Student: The target is the methoxymalonate biosynthesis protein hbmJ from Actinomycetes. How does an antibody cover a site where greasy side chains lie beside charged ones that are costly to strip of water?

Target sequence: MTIEQETGEAVATPAGIEEQLVSYLEERTKARVTPDQDLFRSGVVSSMFAMELIVYLEKEYQVSIAGGDLKLDNFRSVAAMTSLLLRLRGSSDAVGDA

Starting Fv: VH: QVQLVQSGAEVKKPGASVKVSCKASGYTFTNYIIHWVRQAPGQGLEWVGWIIIIDGRTFYAQKFRGRVTMTRDTSISTAYMELSRLRSDDTAVYYCARDPLEGDLIANYFDPWGRGTLVTVSS VL: QAVLTQPPSVSGAPGQRVTISCTGSSSNIGAGEDVHWYQQLPGTAPKLLIYENNERPSGVPDRFSGSKSGTSASLAITGLQAEDEADYYCQSADDSNGGPVFGGGTQLTVL

Modelled complex:
Amino acid sequence: MTIEQETGEAVATPAGIEEQLVSYLEERTKARVTPDQDLFRSGVVSSMFAMELIVYLEKEYQVSIAGGDLKLDNFRSVAAMTSLLLRLRGSSDAVGDA
Amino acid sequence: QVQLVQSGAEVKKPGASVKVSCKASGYTFTNYIIHWVRQAPGQGLEWVGWIIIIDGRTFYAQKFRGRVTMTRDTSISTAYMELSRLRSDDTAVYYCARDPLEGDLIANYFDPWGRGTLVTVSS
Amino acid sequence: QAVLTQPPSVSGAPGQRVTISCTGSSSNIGAGEDVHWYQQLPGTAPKLLIYENNERPSGVPDRFSGSKSGTSASLAITGLQAEDEADYYCQSADDSNGGPVFGGGTQLTVL
Repeated sequence: MTIEQETGEAVATPAGIEEQLVSYLEERTKARVTPDQDLFRSGVVSSMFAMELIVYLEKEYQVSIAGGDLKLDNFRSVAAMTSLLLRLRGSSDAVGDA
Repeated sequence: QVQLVQSGAEVKKPGASVKVSCKASGYTFTNYIIHWVRQAPGQGLEWVGWIIIIDGRTFYAQKFRGRVTMTRDTSISTAYMELSRLRSDDTAVYYCARDPLEGDLIANYFDPWGRGTLVTVSS
Repeated sequence: QAVLTQPPSVSGAPGQRVTISCTGSSSNIGAGEDVHWYQQLPGTAPKLLIYENNERPSGVPDRFSGSKSGTSASLAITGLQAEDEADYYCQSADDSNGGPVFGGGTQLTVL
């Protein structure tokens, strides 16, 4: 029980993360959001709101978003943010060799 | 109109450092990211790094880590790139360019560009 | 060496259509990264021509268009004019280095 609380966030499946992010965005923007929707082209998220969104993600999921991870495409949709968060938590989606 | 005005050409010897400036006008300087890109004579474009103006966080291409420092002075709307331990193959035109996305997310494309600063490294 | 591959040169006559290819890999264009295009007239800085695959900035005529498919992108120029003679660069971002990557450039000659 206590081990599951050490990260400061609930363990989340990809679907659970997507649901939480959709709920957060719909509350903040008062617009309907789908996981694959382009949040910037649709106008759901402004670039100034994105600064708050990054702070929310770091705090809620106990991750650090820095360097190359700050690229817009990681935040373009709920699905993209979910993939970013899973990678930062240490879930491996290895993308070819470096 | 949005403009980036760069400092003038520099001639340096190998081992020296150079600091290029980029003064912004026509927009809120602190709301945007500045990239630096270089172009060796007769060659293509090479990204050097970026700086988030509001707080000074930086990210450098691996090739330049340890030799490049990007800074800014928000009181005069000016970004800087300093490259140390210069070699002859650092001879290039150095451009500053604005990332057009407002905030601290990186769009990774450039509009506008400065006119460039030629840095020549020769003995 | 350029991360994205472009032909070194292309040519066309006034009024014709030309295309410039930009080929990447699974770590950039193939990973879904957008492609942007710049025009560089001799002795000048690059100028944004196409962003986010197919968007034109204000002031760029609609005879310039872009597309992306799979690991490649293309810039098309119709109604070719003498002032289009320039170098053209594609640009994307690369997951493995976390930042912008460029094509090697294409010299367009109008004959």

Tutor: Each structure and outcome we discuss is computed, and none comes from an experiment. Numbering runs sequentially along each chain. HC and LC mark the antibody's heavy and light chains, and unmarked residues belong to the target.

Student: What does HC W50I do? That CDR-H2 tryptophan rests against Gly67 and Leu70.

Tutor: The variant scores far below the start and has no reliable placement on the target. Isoleucine probably cannot replace a broad ring lying over the backbone that glycine leaves exposed.

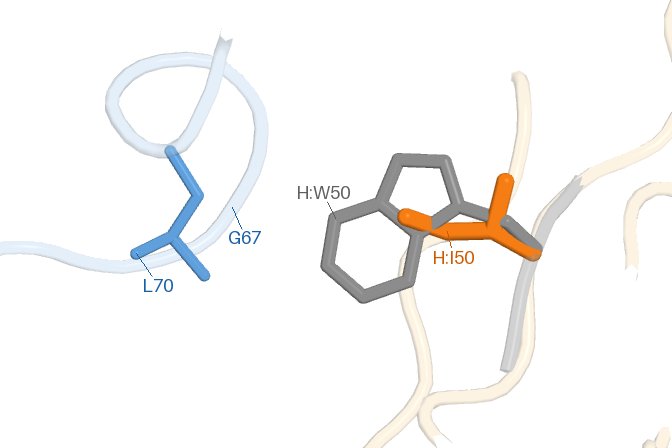
HC W50I is overlaid on the earlier pose near Gly67 and Leu70, with the old side chain gray, the new one orange and target residues blue. Throughout, dashed lines are the polar contacts of just the one model drawn; a bond that most other predictions lack is treated as absent in the text.

Student: And HC L101Q, in CDR-H3, where leucine touches Leu72?

Tutor: It is predicted to strengthen binding and becomes the working design. Glutamine still meets Leu72, while HC Leu105 loses Ala50. The contacts don't explain the gain, though an amide may suit a partly exposed position.

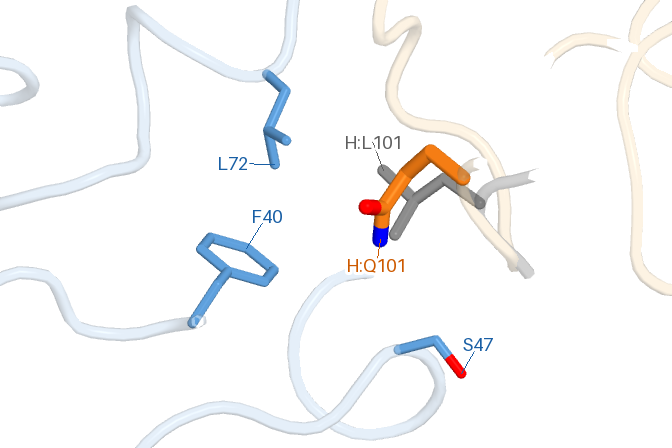
HC L101Q is shown with Phe40, Ser47 and Leu72.

Student: HC Ile52 in CDR-H2 only grazes Leu70. What about HC I52A?

Tutor: This variant is predicted to bind far more weakly than the working design. No dependable pose emerges. So slight a contact hardly accounts for that, and isoleucine may instead brace the antibody's own loops.

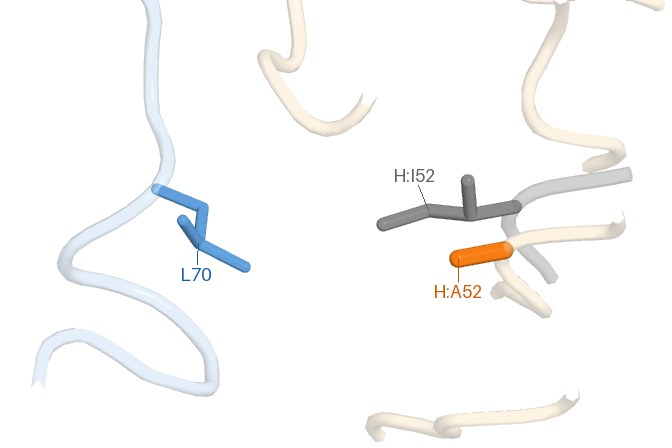
HC I52A is shown beside Leu70.

Student: HC Leu105 in CDR-H3 nestles among Phe40, Ile54, Leu70, Leu72 and Phe75. How does HC L105T fare?

Tutor: It is predicted to be strongly deleterious, leaving the binding mode uncertain. Threonine is shorter and carries a hydroxyl, so it likely underfills this hydrophobic pocket while burying a polar group.

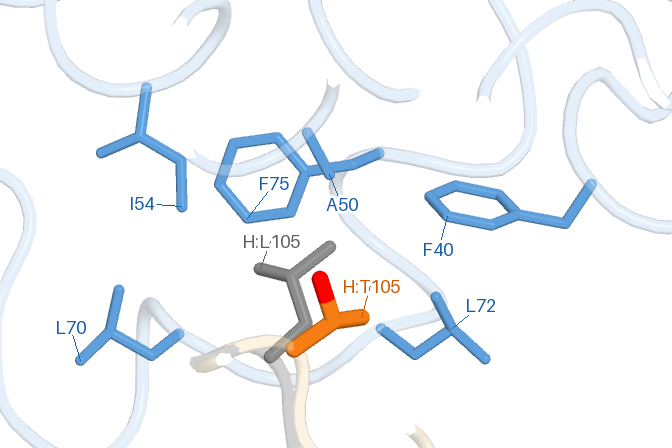
HC L105T is overlaid on the earlier pose among Phe40, Ile54, Leu70, Leu72 and Phe75.

Student: Take HC E102Y/LC E52W/LC G98N. Beforehand, HC Glu102 hydrogen-bonds to Ser47, LC Glu52 forms salt bridges with Arg41 and Arg76, and LC Gly98 brushes Gly68.

Tutor: Together they score far below the working design, with no trustworthy pose. Trading two carboxylates for bulky rings could sacrifice those polar interactions, but no single substitution can be blamed.

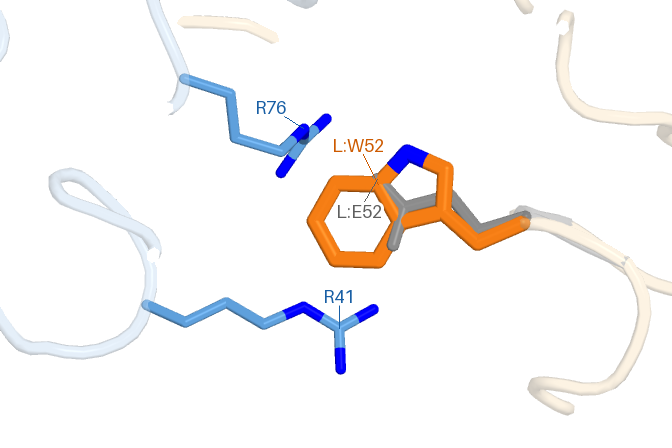
LC E52W is overlaid on the earlier pose near Arg41 and Arg76.

Student: What about HC D104Y, where the CDR-H3 aspartate lies against Met51?

Tutor: It is predicted to weaken binding. Tyrosine keeps the Met51 contact, but neighbouring HC Leu105 loses Ile54. The ring may nudge that leucine from its seat.

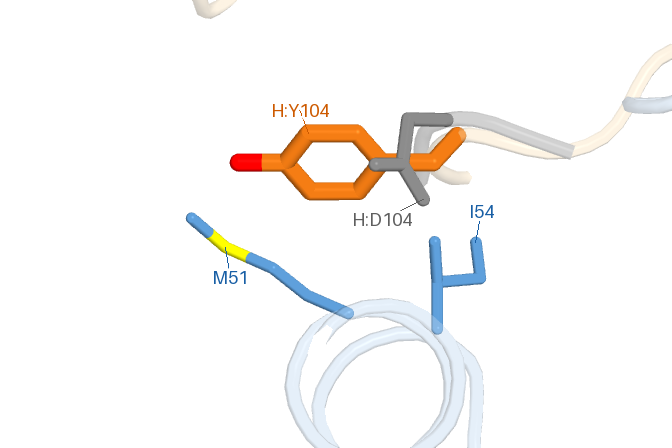
HC D104Y is shown with Met51 and Ile54.

Student: And HC F59T/HC L105Y/LC E52Q? These replace the phenylalanine over Gly67 and Gly68, the pocket leucine, and the glutamate paired with the arginines.

Tutor: The combination is predicted to bind much more weakly, and its placement is unresolved. Tyrosine may crowd the pocket, although losing the flat ring or the charge could also contribute.

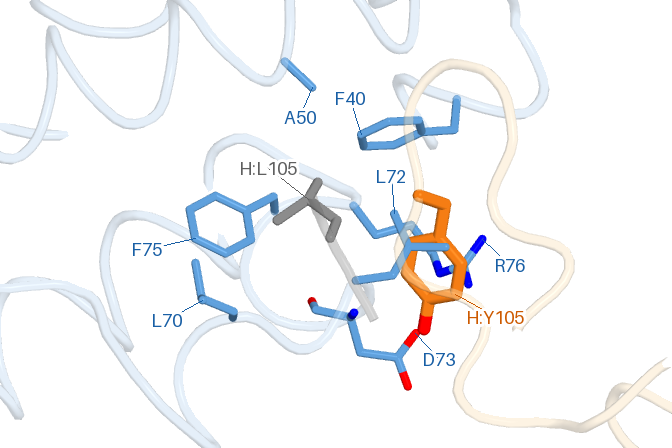
HC L105Y is overlaid on the earlier pose near Phe40, Leu70, Leu72 and Phe75.

Student: Consider HC I106D/HC A107M/LC E33Y. HC Ile106 leans on Leu70 and makes backbone-to-backbone hydrogen bonds with Leu70 and Leu72. HC Ala107 skims Leu72, and LC Glu33 forms a salt bridge with Lys71 near Asp73.

Tutor: This set is predicted to be highly deleterious. Without a credible pose the cause is uncertain, but burying aspartate against Leu70 would plausibly be costly.

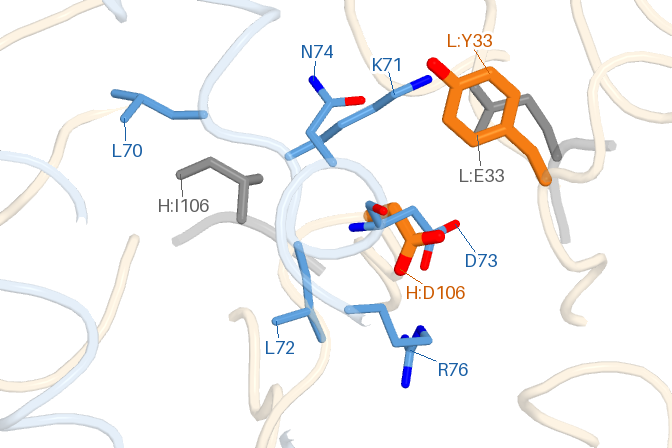
HC I106D/LC E33Y is overlaid on the earlier pose near Leu70, Lys71, Leu72 and Asp73.

Student: What of HC D104Y/HC I106P/HC N108D? The aspartate meets Met51, the isoleucine makes those backbone bonds, and the asparagine lightly touches Lys71.

Tutor: It scores far below the working design and cannot be placed with confidence. Proline lacks an amide hydrogen, so it could break the backbone pairing. However, HC D104Y is already unfavorable alone, and the effects aren't separated.

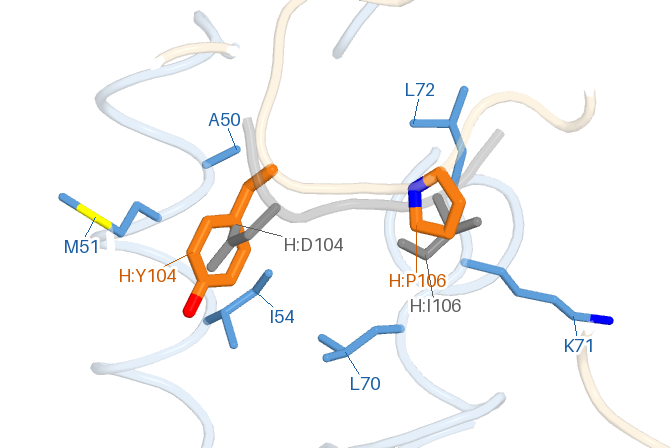
HC D104Y/HC I106P is shown with Met51, Ile54, Leu70, Lys71 and Leu72.

Student: How does LC E33Y do alone, replacing the CDR-L1 glutamate beside Lys71 and Asp73?

Tutor: It is predicted to bind more weakly. Tyrosine lies against both residues, the salt bridge goes, and HC Trp50 loses Leu70. Any relief of repulsion from Asp73 seems outweighed by a bulky ring's poor fit at this charged edge.

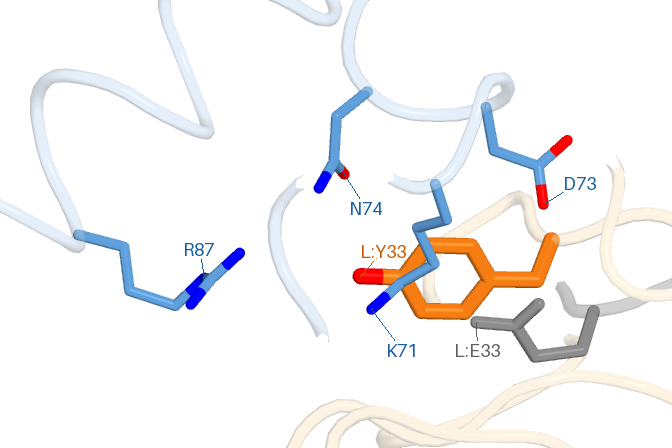
LC E33Y is shown with Lys71, Asp73, Asn74 and Arg87.

Student: And HC L105F, at the leucine surrounded by Phe40, Ile54, Leu70, Leu72 and Phe75?

Tutor: That is predicted to weaken binding greatly, with no convincing pose. Phenylalanine is hydrophobic too, so greasiness appears insufficient. Taken with threonine, it suggests that the pocket selects for leucine's size and shape.

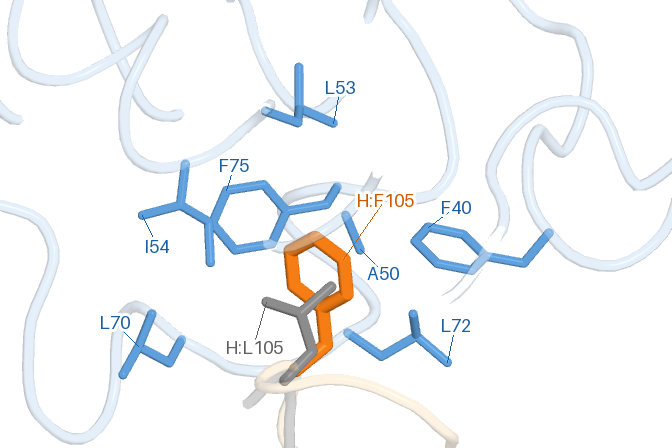
HC L105F is shown among Phe40, Ile54, Leu70, Leu72 and Phe75.

Student: What about HC I106M/LC E33Q/LC A93F? The isoleucine pairs with Leu70 and Leu72, the glutamate with Lys71, and the CDR-L3 alanine has no consistent partner.

Tutor: This variant is predicted to bind more tightly, so all three substitutions join HC L101Q in the working design. Methionine keeps the backbone bonds and Leu70 packing, glutamine hydrogen-bonds to Lys71, and phenylalanine reaches Gly68 and Lys71, though HC Leu105 loses Phe40. Added packing and less repulsion from Asp73 may both help, but their shares are unknown.

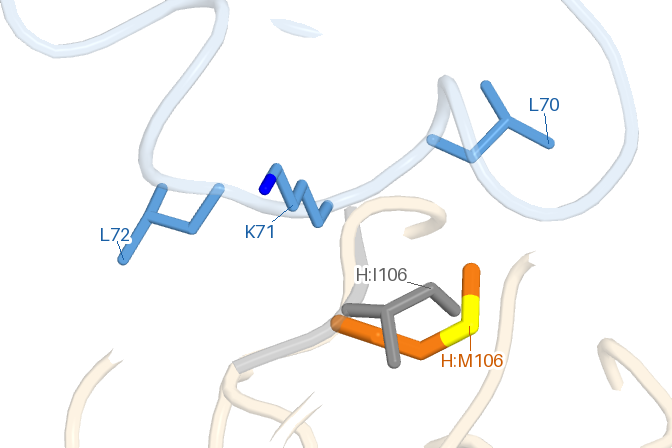
HC I106M is shown with Leu70, Lys71 and Leu72.

Student: Then HC D104Y/HC M106I/LC G98N? The aspartate touches Met51, the methionine pairs with Leu70 and Leu72, and the CDR-L3 glycine just reaches Gly68.

Tutor: Against the updated working design, it scores far below. Tyrosine and isoleucine keep those contacts, and asparagine presses on Gly68. HC Leu105 regains Phe40 and LC Glu52 gains a salt bridge to Arg41, but LC Asp95 loses its bridge to Lys71. Asparagine may distort CDR-L3, though the other substitutions could matter as much.

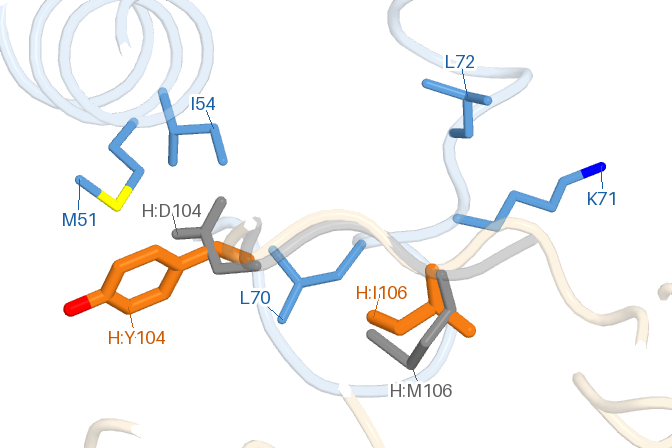
HC D104Y/HC M106I is shown with Met51, Ile54, Leu70, Lys71 and Leu72.

Student: HC Glu102 in CDR-H3 now rests against Ser47. What does HC E102A do?

Tutor: It is predicted to be deleterious. Alanine scarcely reaches Ser47, suggesting that glutamate's length or polarity is useful here.

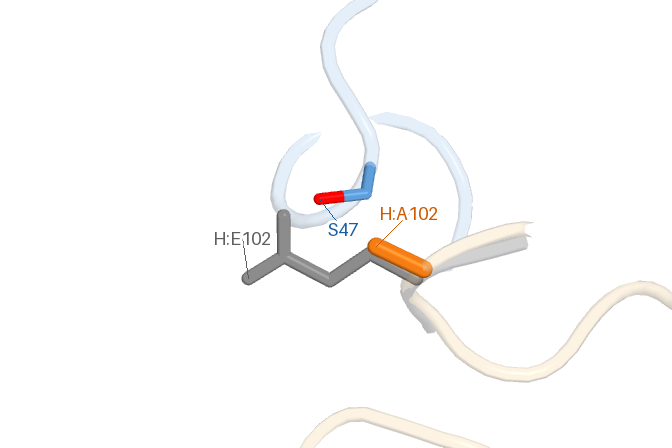
HC E102A is shown beside Ser47.

Student: And HC G103Y next door, where glycine makes only glancing contact with Ser47?

Tutor: It is predicted to weaken binding sharply. Tyrosine meets Phe40 and the antibody shifts, bringing HC Ile52 onto Met51 and HC Phe59 onto Ala66. Meanwhile HC Asp104 loses Met51, HC Leu105 loses Ile54, and HC Met106 loses its backbone bond to Leu72. Glycine probably permits the close fit that seats this loop.

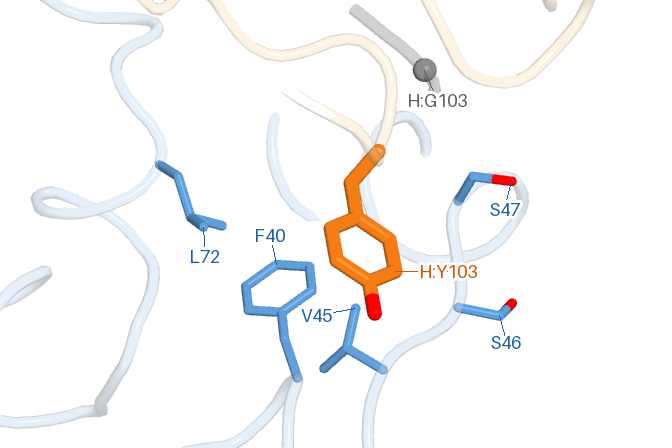
HC G103Y is shown with Phe40, Val45, Ser46, Ser47 and Leu72.

Student: How about HC W50T/LC Q33Y/LC F93D? The tryptophan covers Gly67 and Leu70, the glutamine bonds to Lys71, and the phenylalanine touches Gly68 and Lys71.

Tutor: The result scores far below the working design. Tyrosine hydrogen-bonds to Lys71, aspartate forms a salt bridge with it, and LC Glu52 picks up Arg41. Yet threonine makes no lasting contact, and HC Asp104 loses Met51. The new charge pairs apparently cannot offset the lost packing.

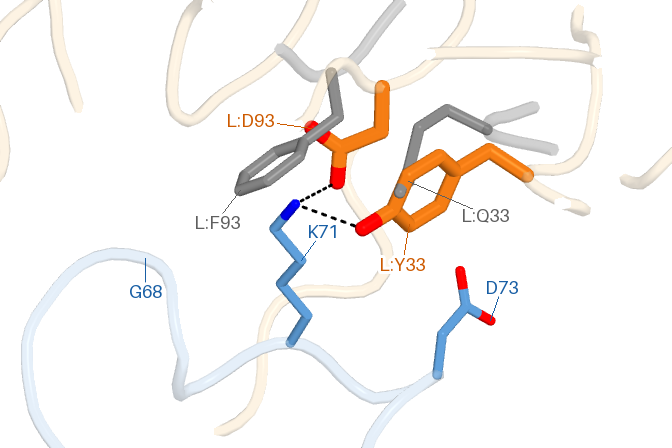
LC Q33Y/LC F93D is shown with Gly68, Lys71 and Asp73.

Student: Which design comes out best overall?

Tutor: The one carrying HC L101Q/HC I106M/LC E33Q/LC A93F. It scores far above the start, although confidence in its modelled interface is only moderate.

Final Fv: VH: QVQLVQSGAEVKKPGASVKVSCKASGYTFTNYIIHWVRQAPGQGLEWVGWIIIIDGRTFYAQKFRGRVTMTRDTSISTAYMELSRLRSDDTAVYYCARDPQEGDLMANYFDPWGRGTLVTVSS VL: QAVLTQPPSVSGAPGQRVTISCTGSSSNIGAGQDVHWYQQLPGTAPKLLIYENNERPSGVPDRFSGSKSGTSASLAITGLQAEDEADYYCQSFDDSNGGPVFGGGTQLTVL

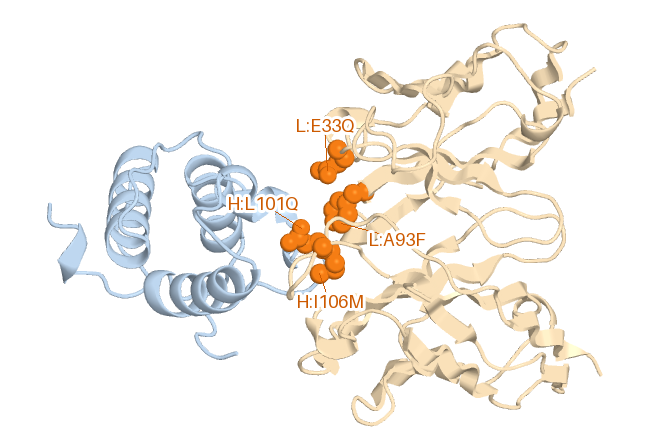
The final complex shows the target in pale blue and the binder in pale orange, with side chains that differ from the start as orange spheres.

Student: So what does this target want from a binder?

Tutor: The predictions favor a closely fitted CDR-H3, with HC Leu105 in the hydrophobic pocket and a nonpolar residue such as HC Met106 pairing its backbone with Leu70 and Leu72. Nearby they prefer polar HC Gln101, long HC Glu102, tiny HC Gly103 and compact HC Asp104. In CDR-H2 they favor keeping the broad ring of HC Trp50 and the bulk of HC Ile52.

The best design also lays HC Phe59 and LC Phe93 over Gly67 and Gly68, and meets Lys71 with neutral LC Gln33 and acidic LC Asp95, though no variant isolates these residues' contributions. The predictions argue against resizing the pocket leucine, putting tyrosine at HC 103, HC 104 or LC 33, and, more tentatively, placing charge or proline at HC 106 or trading aromatic packing for extra salt bridges.